Interviewer: What surface of the target does the binder cover?

Designer: A patch of loops, with a short stretch of helix and some strand, on an NlpC/P60 domain-containing protein from Micromonosporaceae. The binder is a nanobody. Every structure and binding effect here is computed, not measured.

Interviewer: The target sequence is: MPADPPTAAQVLGVARRLHDVVYVWGGVSTYGIDCSGLVHLAWRRFGVRLPRDADDQARATTPLALGEERPGDLYFFARPGRGVHHIGFVSAYPGARRQMLHACYTRRRVIDEPLAGDRADTLVAVHRVSDGRVSALGAD

The starting nanobody, numbered sequentially rather than by an antibody scheme, is: QVQLQESGGGLVQAGGSLRLSCAASGSSIRGLLAGWYRQAPGKQREFVAISRRTYINYAGSVKGRFTISRDNAKNTVYLQMNSLEPEDTAVYYCNVLKDGETYWGQGTQVTVSA

Computed backbone of the complex, before any changes:
């Protein structure tokens, strides 16, 4: 029988285990990982093959209304006149202060932190992975 | 505090057009993430369009038919809706994100008859 599709919460659980993995531009492993590499790796462990780069990940996922995001959804960031340059996992429940689990160049590692400062100022979207393999079993 | 007021809804026949306006007051919307969403009776609210500065994105179901824009001088976000279909019938809401908080308008009804 085919395996059940993963929930976004299960994928976030895999990504959380990569907390403190060092940031390496272009990295997609436990020895070094970048922002879109974290998302790619976490989904790949459940057989969902998202594009490697953040910009393409934005195109391959379904936009949500702000405030309706749930843990395991994806925040996207872009500067004026530029495409998407950064991505992270939504890691807080609705109604709580927004948190993001992401591979952060500035902090040099995967970290779960409040969505603040430059990240809050460059937020352009929140999306959900809508591959037909993603489970609709429950909330988060 | 940002207050938002949508207008421009109404009854229109399939194939028609409407332009929605979302007038903001209490703060400038310059540089803020702003969007349009819609909710049909008995359904969850769904994404329609979002913009921040030059970044713009649309739901697949409306791409090519709807256009989000803004006029910072008038502190207003627009949604131009062309080639309307009965499936576009919904209450349309705008929102903005300011200082970590999401502000919503009260909505404007769009009804597309066959």
């Amino acid at each position: 029988m085919p395996a059940d599709p993963p929930t976004a919460a299960q994928v976030l659980g895999v990504a959380r285990r990569l907390h403190d993995v060092v940031y390496v531009w272009g990295g997609v492993s436990t020895y070094g990982i970048d922002c879109s590499g974290l998302v790619h790796l976490a989904w790949r462990r459940f057989g969902v093959r998202l594009p490697r780069d953040a910009d393409d990940q934005a195109r391959a996922t379904t936009p949500l209304a702000l405030g309706e995001e749930r843990p395991g959804d994806l925040y996207f960031f872009a500067r004026p006149g530029r495409g998407v340059h950064h991505i992270g996992f939504v890691s807080a429940y609705p109604g709580a202060r927004r948190q993001m689990l992401h591979a952060c160049y500035t902090r040099r590692r995967v970290i779960d932190e409040p969505l603040a400062g430059d990240r809050a100022d460059t937020l352009v979207a929140v999306h959900r992975v809508s591959d037909g393999r993603v489970s609709a079993l429950g909330a988060d | 505090q940002v207050q938002l007021q949508e207008s421009g809804g109404g009854l229109v026949q399939a194939g028609g057009s409407l332009r929605l306006s979302c007038a903001a007051s209490g703060s400038s919307i310059r540089g803020l993430l702003a969007g349009w969403y819609r909710q049909a009776p008995g359904k969850q609210r769904e994404f329609v369009a979002i913009s921040r500065r030059t970044y713009i994105n649309y739901a697949g179901s409306v791409k090519g038919r709807f256009t989000i824009s803004r006029d910072n001088a008038k502190n207003t976000v627009y949604l131009q809706m062309n080639s309307l279909e009965p499936e576009d019938t919904a209450v349309y809401y705008c929102n903005v994100l300011k200082d970590g908080e999401t502000y919503w308008g009260q909505g404007t009804q769009v009804t597309v008859s066959a």

In the first trial, is binding lost with N95->D, in the binder's CDR3?

Designer: Yes, predicted binding declines. The substitution turns a neutral amide into an acid of similar shape. Neither version has a reliable pose on the target, so contacts can't explain the decline. The start remains the incumbent, our best design so far.

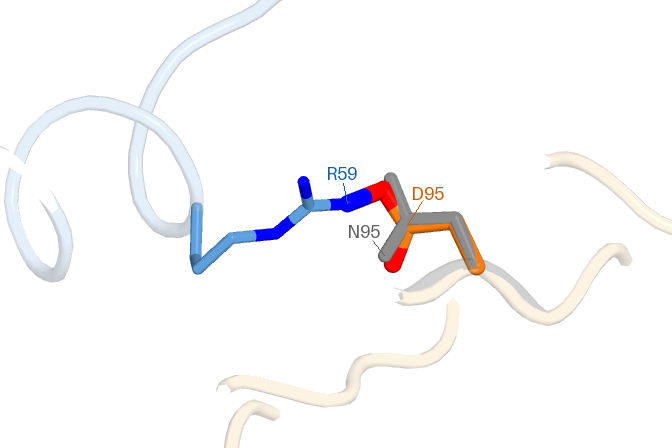
N95->D is overlaid near target R59, with the old side chain gray, the new one orange and target residues blue. Each close-up shows one of several predicted models, with close polar atoms joined by dashes; the text counts only contacts that most of the models share.

Interviewer: Does Y55->R, in CDR2, strengthen or weaken the complex?

Designer: It weakens the modelled complex. An aromatic ring gives way to a flexible, positively charged chain, with no dependable placement before or after.

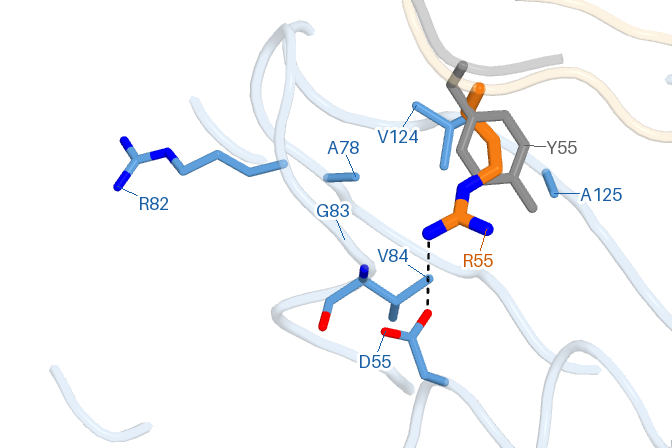
Y55->R is shown with target A78, R82, V84 and V124.

Interviewer: Does Y55->F hurt binding?

Designer: Yes, it's predicted to. Only the hydroxyl goes, which suggests that group has some value, but the pose is too uncertain to name a partner for it.

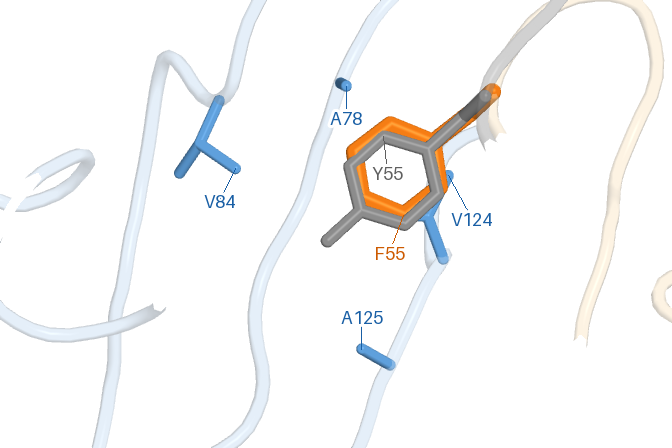
Y55->F is shown with target A78, V84, V124 and A125.

Interviewer: So if I introduce L33->Q in CDR1, does binding go down?

Designer: Yes, computed binding drops. A greasy side chain becomes polar. Lost hydrophobicity may be the cost, though neither design docks convincingly.

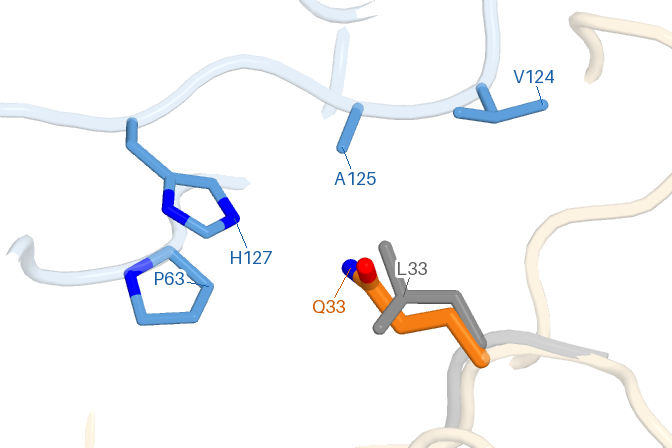
L33->Q is overlaid near target P63, V124, A125 and H127.

Interviewer: Tell me whether R53->K, in CDR2, binds better or worse than the incumbent.

Designer: Worse, by prediction. Lysine keeps the charge but offers fewer hydrogen bond donors. Without a settled pose, I can't say whether that is the cause.

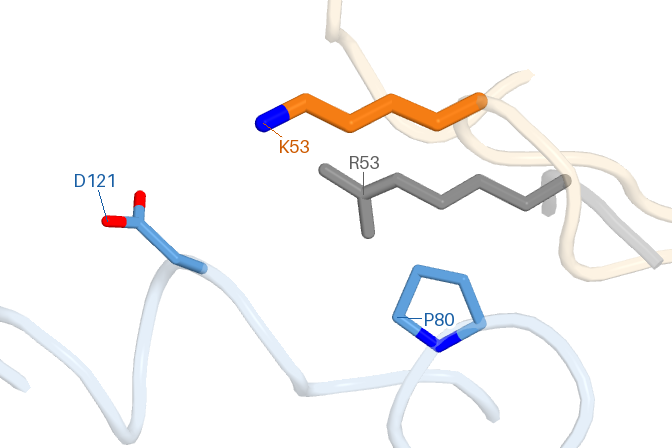
R53->K is shown with target P80 and D121.

Interviewer: Is binding lost with L97->I, in CDR3?

Designer: Yes, it's expected to decline. The side chain's branch moves nearer the backbone, and there are no trustworthy contacts to compare.

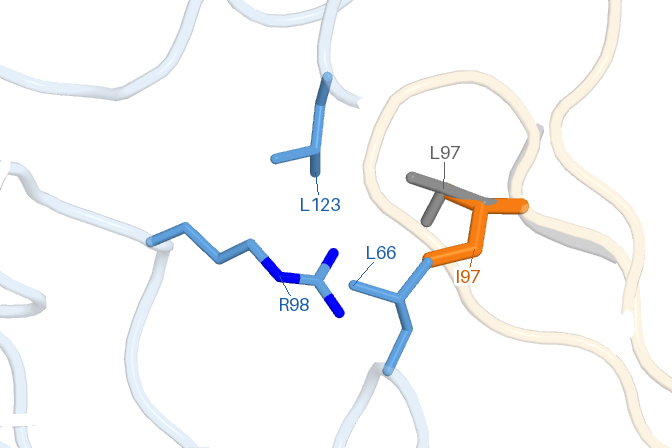
L97->I is shown with target L66, R98 and L123.

Interviewer: Does T102->P, also in CDR3, strengthen or weaken the complex?

Designer: It's predicted to weaken it. Proline removes a hydroxyl and a backbone hydrogen bond donor, and it restricts the loop. The binder's placement stays unresolved.

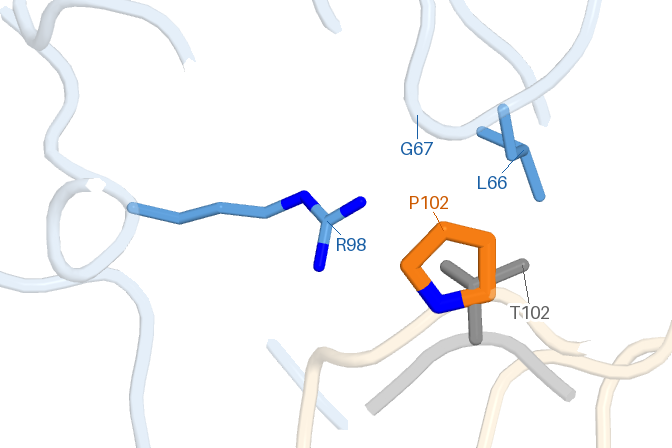
T102->P is shown with target L66, G67 and R98.

Interviewer: Does G100->E, in the same loop, hurt binding?

Designer: Yes, modelled binding suffers. Glutamate adds bulk and charge where glycine may let the loop turn, but no firm pose backs that inference.

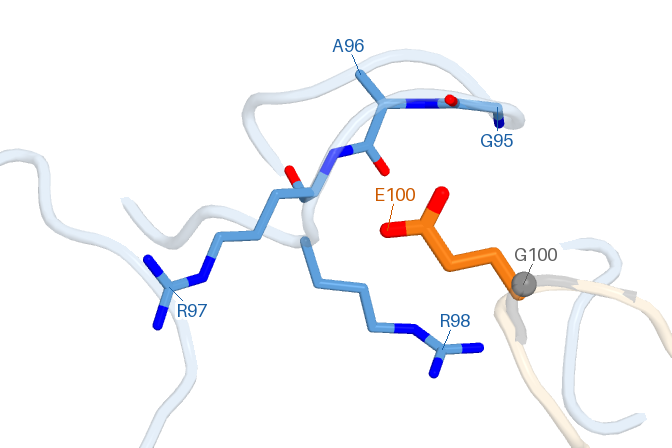
G100->E is overlaid near target G95, A96, R97 and R98.

Interviewer: So if I introduce T102->Q, does binding go down?

Designer: Yes, predicted binding falls. The longer polar side chain leaves the docking uncertain, so the reason is unclear. The start is still the incumbent.

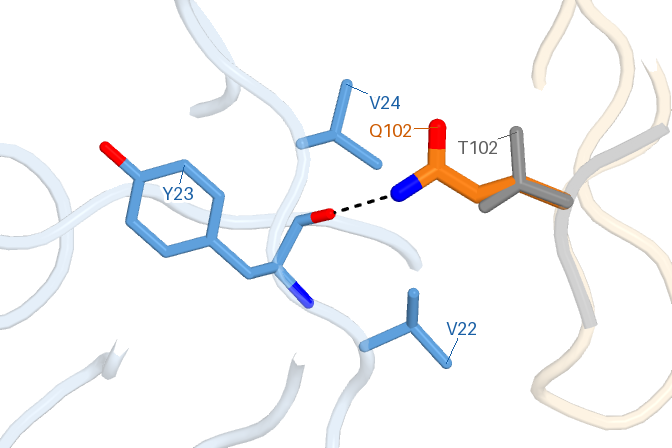
T102->Q is overlaid near target V22, Y23 and V24.

Interviewer: Tell me whether N57->D, in CDR2, leaves binding better or worse.

Designer: Better in the prediction, and the binder now takes a credible pose. Its D57 only grazes target P63 and H127. An acid might suit the nearby histidine, but such light contact hardly explains the gain. This design becomes the incumbent.

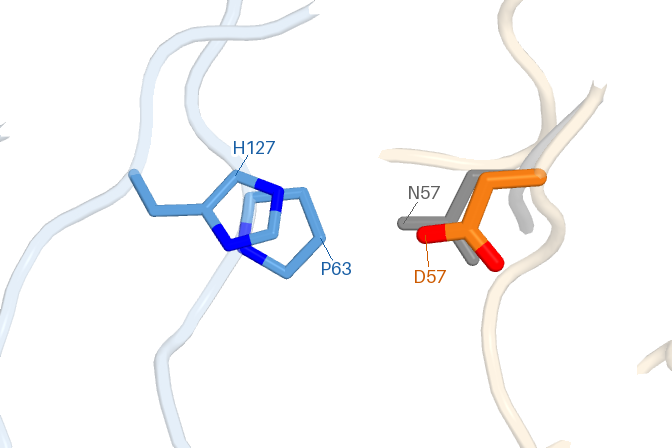
N57->D is shown with target P63 and H127.

Interviewer: On that background, is binding lost with L33->Y?

Designer: Yes, predicted binding declines sharply. In the incumbent, binder L33 nestles against target L66, L123 and V124, a hydrophobic cluster well suited to leucine. With tyrosine the reliable pose disappears, perhaps because the ring doesn't fit.

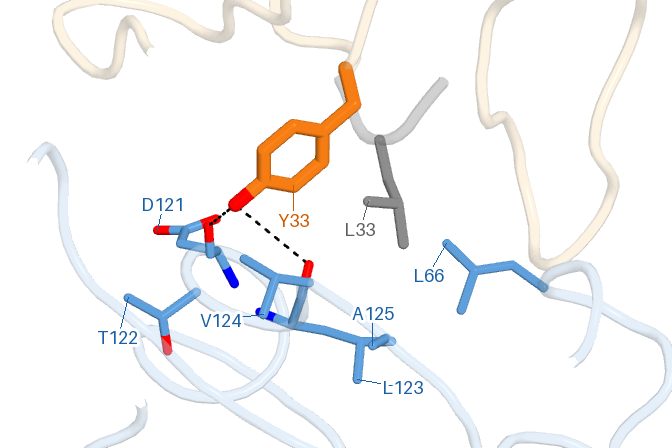
L33->Y is shown with target L66, D121, L123 and V124.

Interviewer: Does T54->D, in CDR2, strengthen or weaken the complex?

Designer: It greatly strengthens the modelled complex. Binder D54 keeps threonine's hydrogen bond to the backbone of target G81 and also rests against target P80. Elsewhere, binder R53 gains a salt bridge to target D121, while binder R45 loses one to target E68. The benefit may come from CDR2 seating better as a whole. The new incumbent carries D54 and D57.

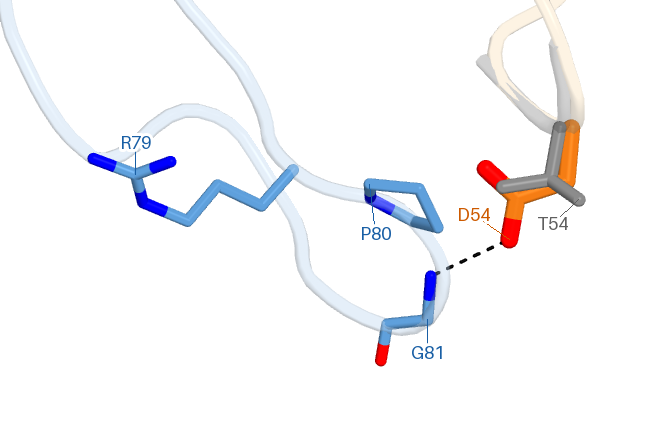
T54->D is shown with target R79, P80 and G81.

Interviewer: Does L33->A hurt binding?

Designer: Yes, badly, according to the prediction, and the pose becomes uncertain. Alanine is probably too short to fill the space leucine occupies against target L66, L123 and V124.

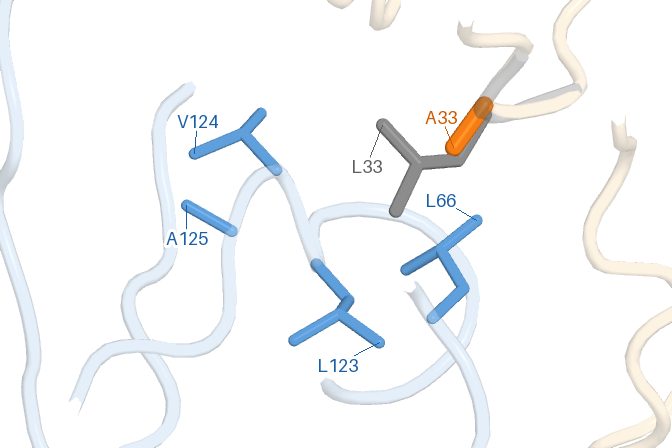
L33->A is overlaid on the earlier pose, near target L66, L123 and V124.

Interviewer: So if I introduce Y55->I, does binding go down?

Designer: Yes, computed binding drops steeply. Binder Y55 lies against target A78 and V124, whereas the isoleucine variant has no dependable placement. Hydrophobicity alone seems insufficient, and the ring's reach or flat face may matter.

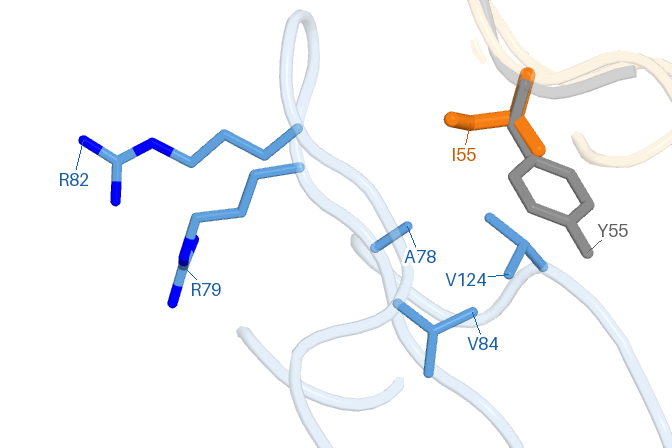
Y55->I is overlaid on the earlier pose, near target A78, V84 and V124.

Interviewer: Tell me whether T102->V binds better or worse than the incumbent.

Designer: Better, as modelled. Binder T102 touches target L66 and hydrogen bonds to target R98. Valine gives up that bond but keeps the L66 contact, and binder R45 regains its salt bridge to target E68. A nonpolar side chain of threonine's shape plausibly suits the leucine, though the restored bridge may contribute too. V102 joins D54 and D57 in the incumbent.

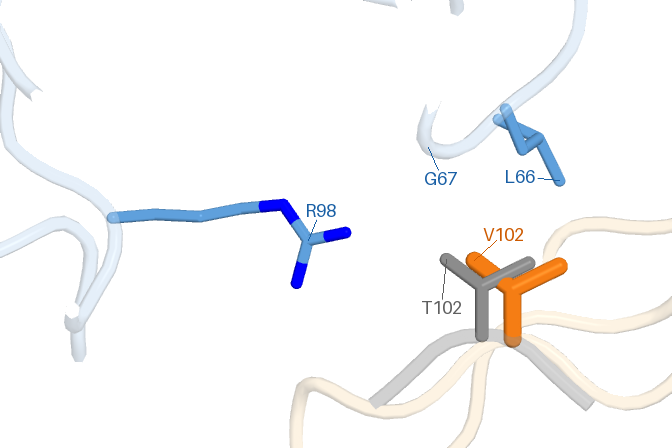
T102->V is shown with target L66, G67 and R98.

Interviewer: Is binding lost with Y55->R on this incumbent?

Designer: Yes, predicted binding declines heavily. Here the binder's tyrosine sits against target V84 and V124, and with arginine no convincing pose remains. Two valines are probably poor neighbours for a charged group.

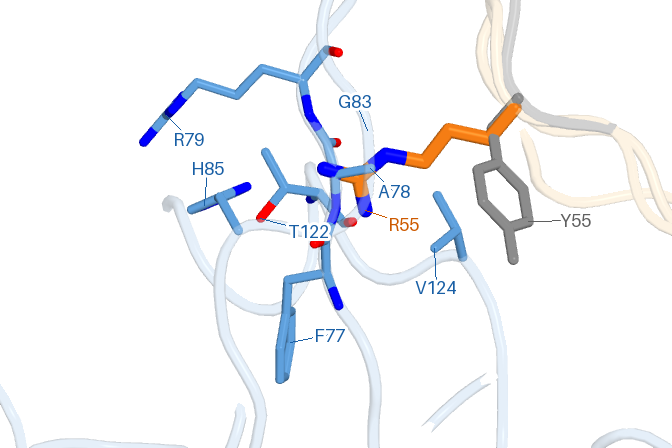
Y55->R is overlaid on the earlier pose, near target A78, R79, H85 and V124.

Interviewer: Does L33->I strengthen or weaken the complex?

Designer: It weakens the predicted complex severely. Isoleucine matches leucine in size and greasiness, yet the well-defined fit against target L66, L123 and V124 is gone. I infer that this cluster is sensitive to where the side chain branches.

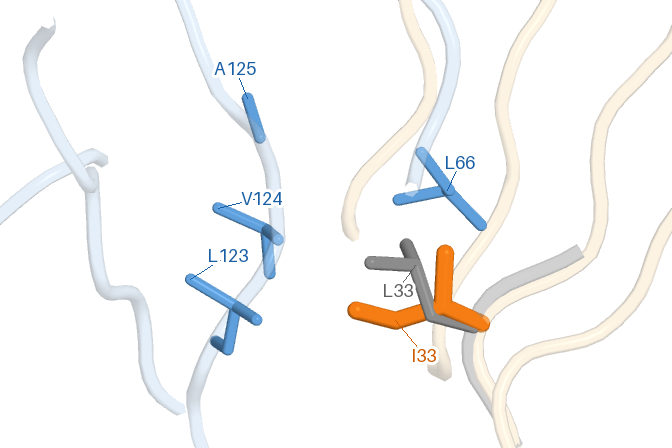
L33->I is overlaid on the earlier pose, near target L66, L123 and V124.

Interviewer: Does Y55->W hurt binding?

Designer: Yes, it's expected to, although the pose holds. Tryptophan keeps the contacts with target V84 and V124 and adds target A78 and G83, while binder Y37 gains a hydrogen bond to the backbone of target L66. Those additions don't explain the decline, and they show that more contacts needn't mean a better design. The incumbent keeps tyrosine.

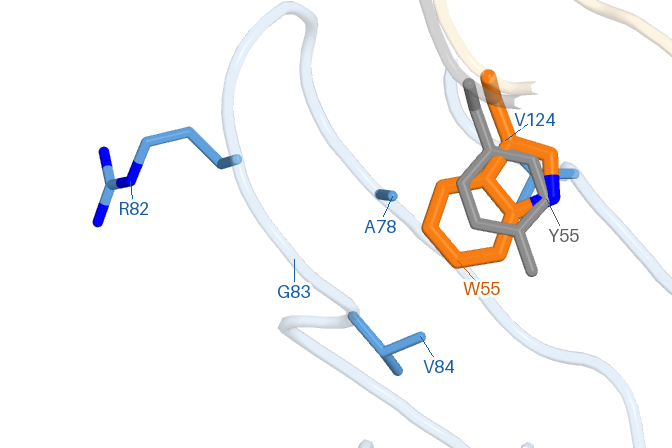
Y55->W is shown with target A78, G83, V84 and V124.

Interviewer: Which design comes out best overall?

Designer: The one with T54->D + N57->D + T102->V, which has a confidently modelled interface and is predicted to bind far better than the start. Its sequence is: QVQLQESGGGLVQAGGSLRLSCAASGSSIRGLLAGWYRQAPGKQREFVAISRRDYIDYAGSVKGRFTISRDNAKNTVYLQMNSLEPEDTAVYYCNVLKDGEVYWGQGTQVTVSA

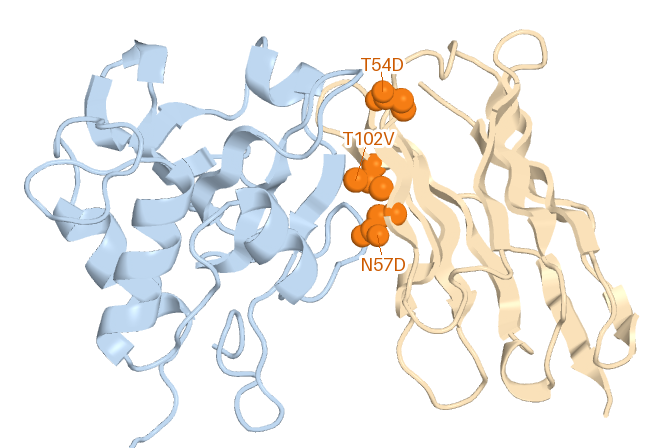
The whole final complex has the target pale blue and the binder pale orange, with T54->D + N57->D + T102->V as orange spheres.

Interviewer: What does this target want from a binder?

Designer: The predictions favor a closely fitted hydrophobic centre, with binder L33 against target L66, L123 and V124, and binder Y55 against target V84 and V124. Beside it, they favor a small nonpolar valine at binder position 102, touching target L66.

Around that centre, the favored design has polar anchors, many of them to the target's backbone. Binder D54 bonds to the backbone of target G81, binder R52 to that of target A120, D121 and L123, and binder R53 to that of target D121. Aspartate is also preferred to asparagine at binder position 57, for unclear reasons. The backbone of binder G100 bonds to target R98.

The binder's framework contributes as well: Y37 and W104 meet target A65, F47 meets target P63, and R45 pairs with target E68. No trial varies those four binder residues or R52, so their importance rests on modelled contacts alone.

Above all, the predictions favor keeping the shapes at the centre. Avoid enlarging, shrinking or rebranching binder L33, and avoid trading binder Y55 for an aliphatic or charged side chain. Even phenylalanine and tryptophan are predicted to fall short of tyrosine there.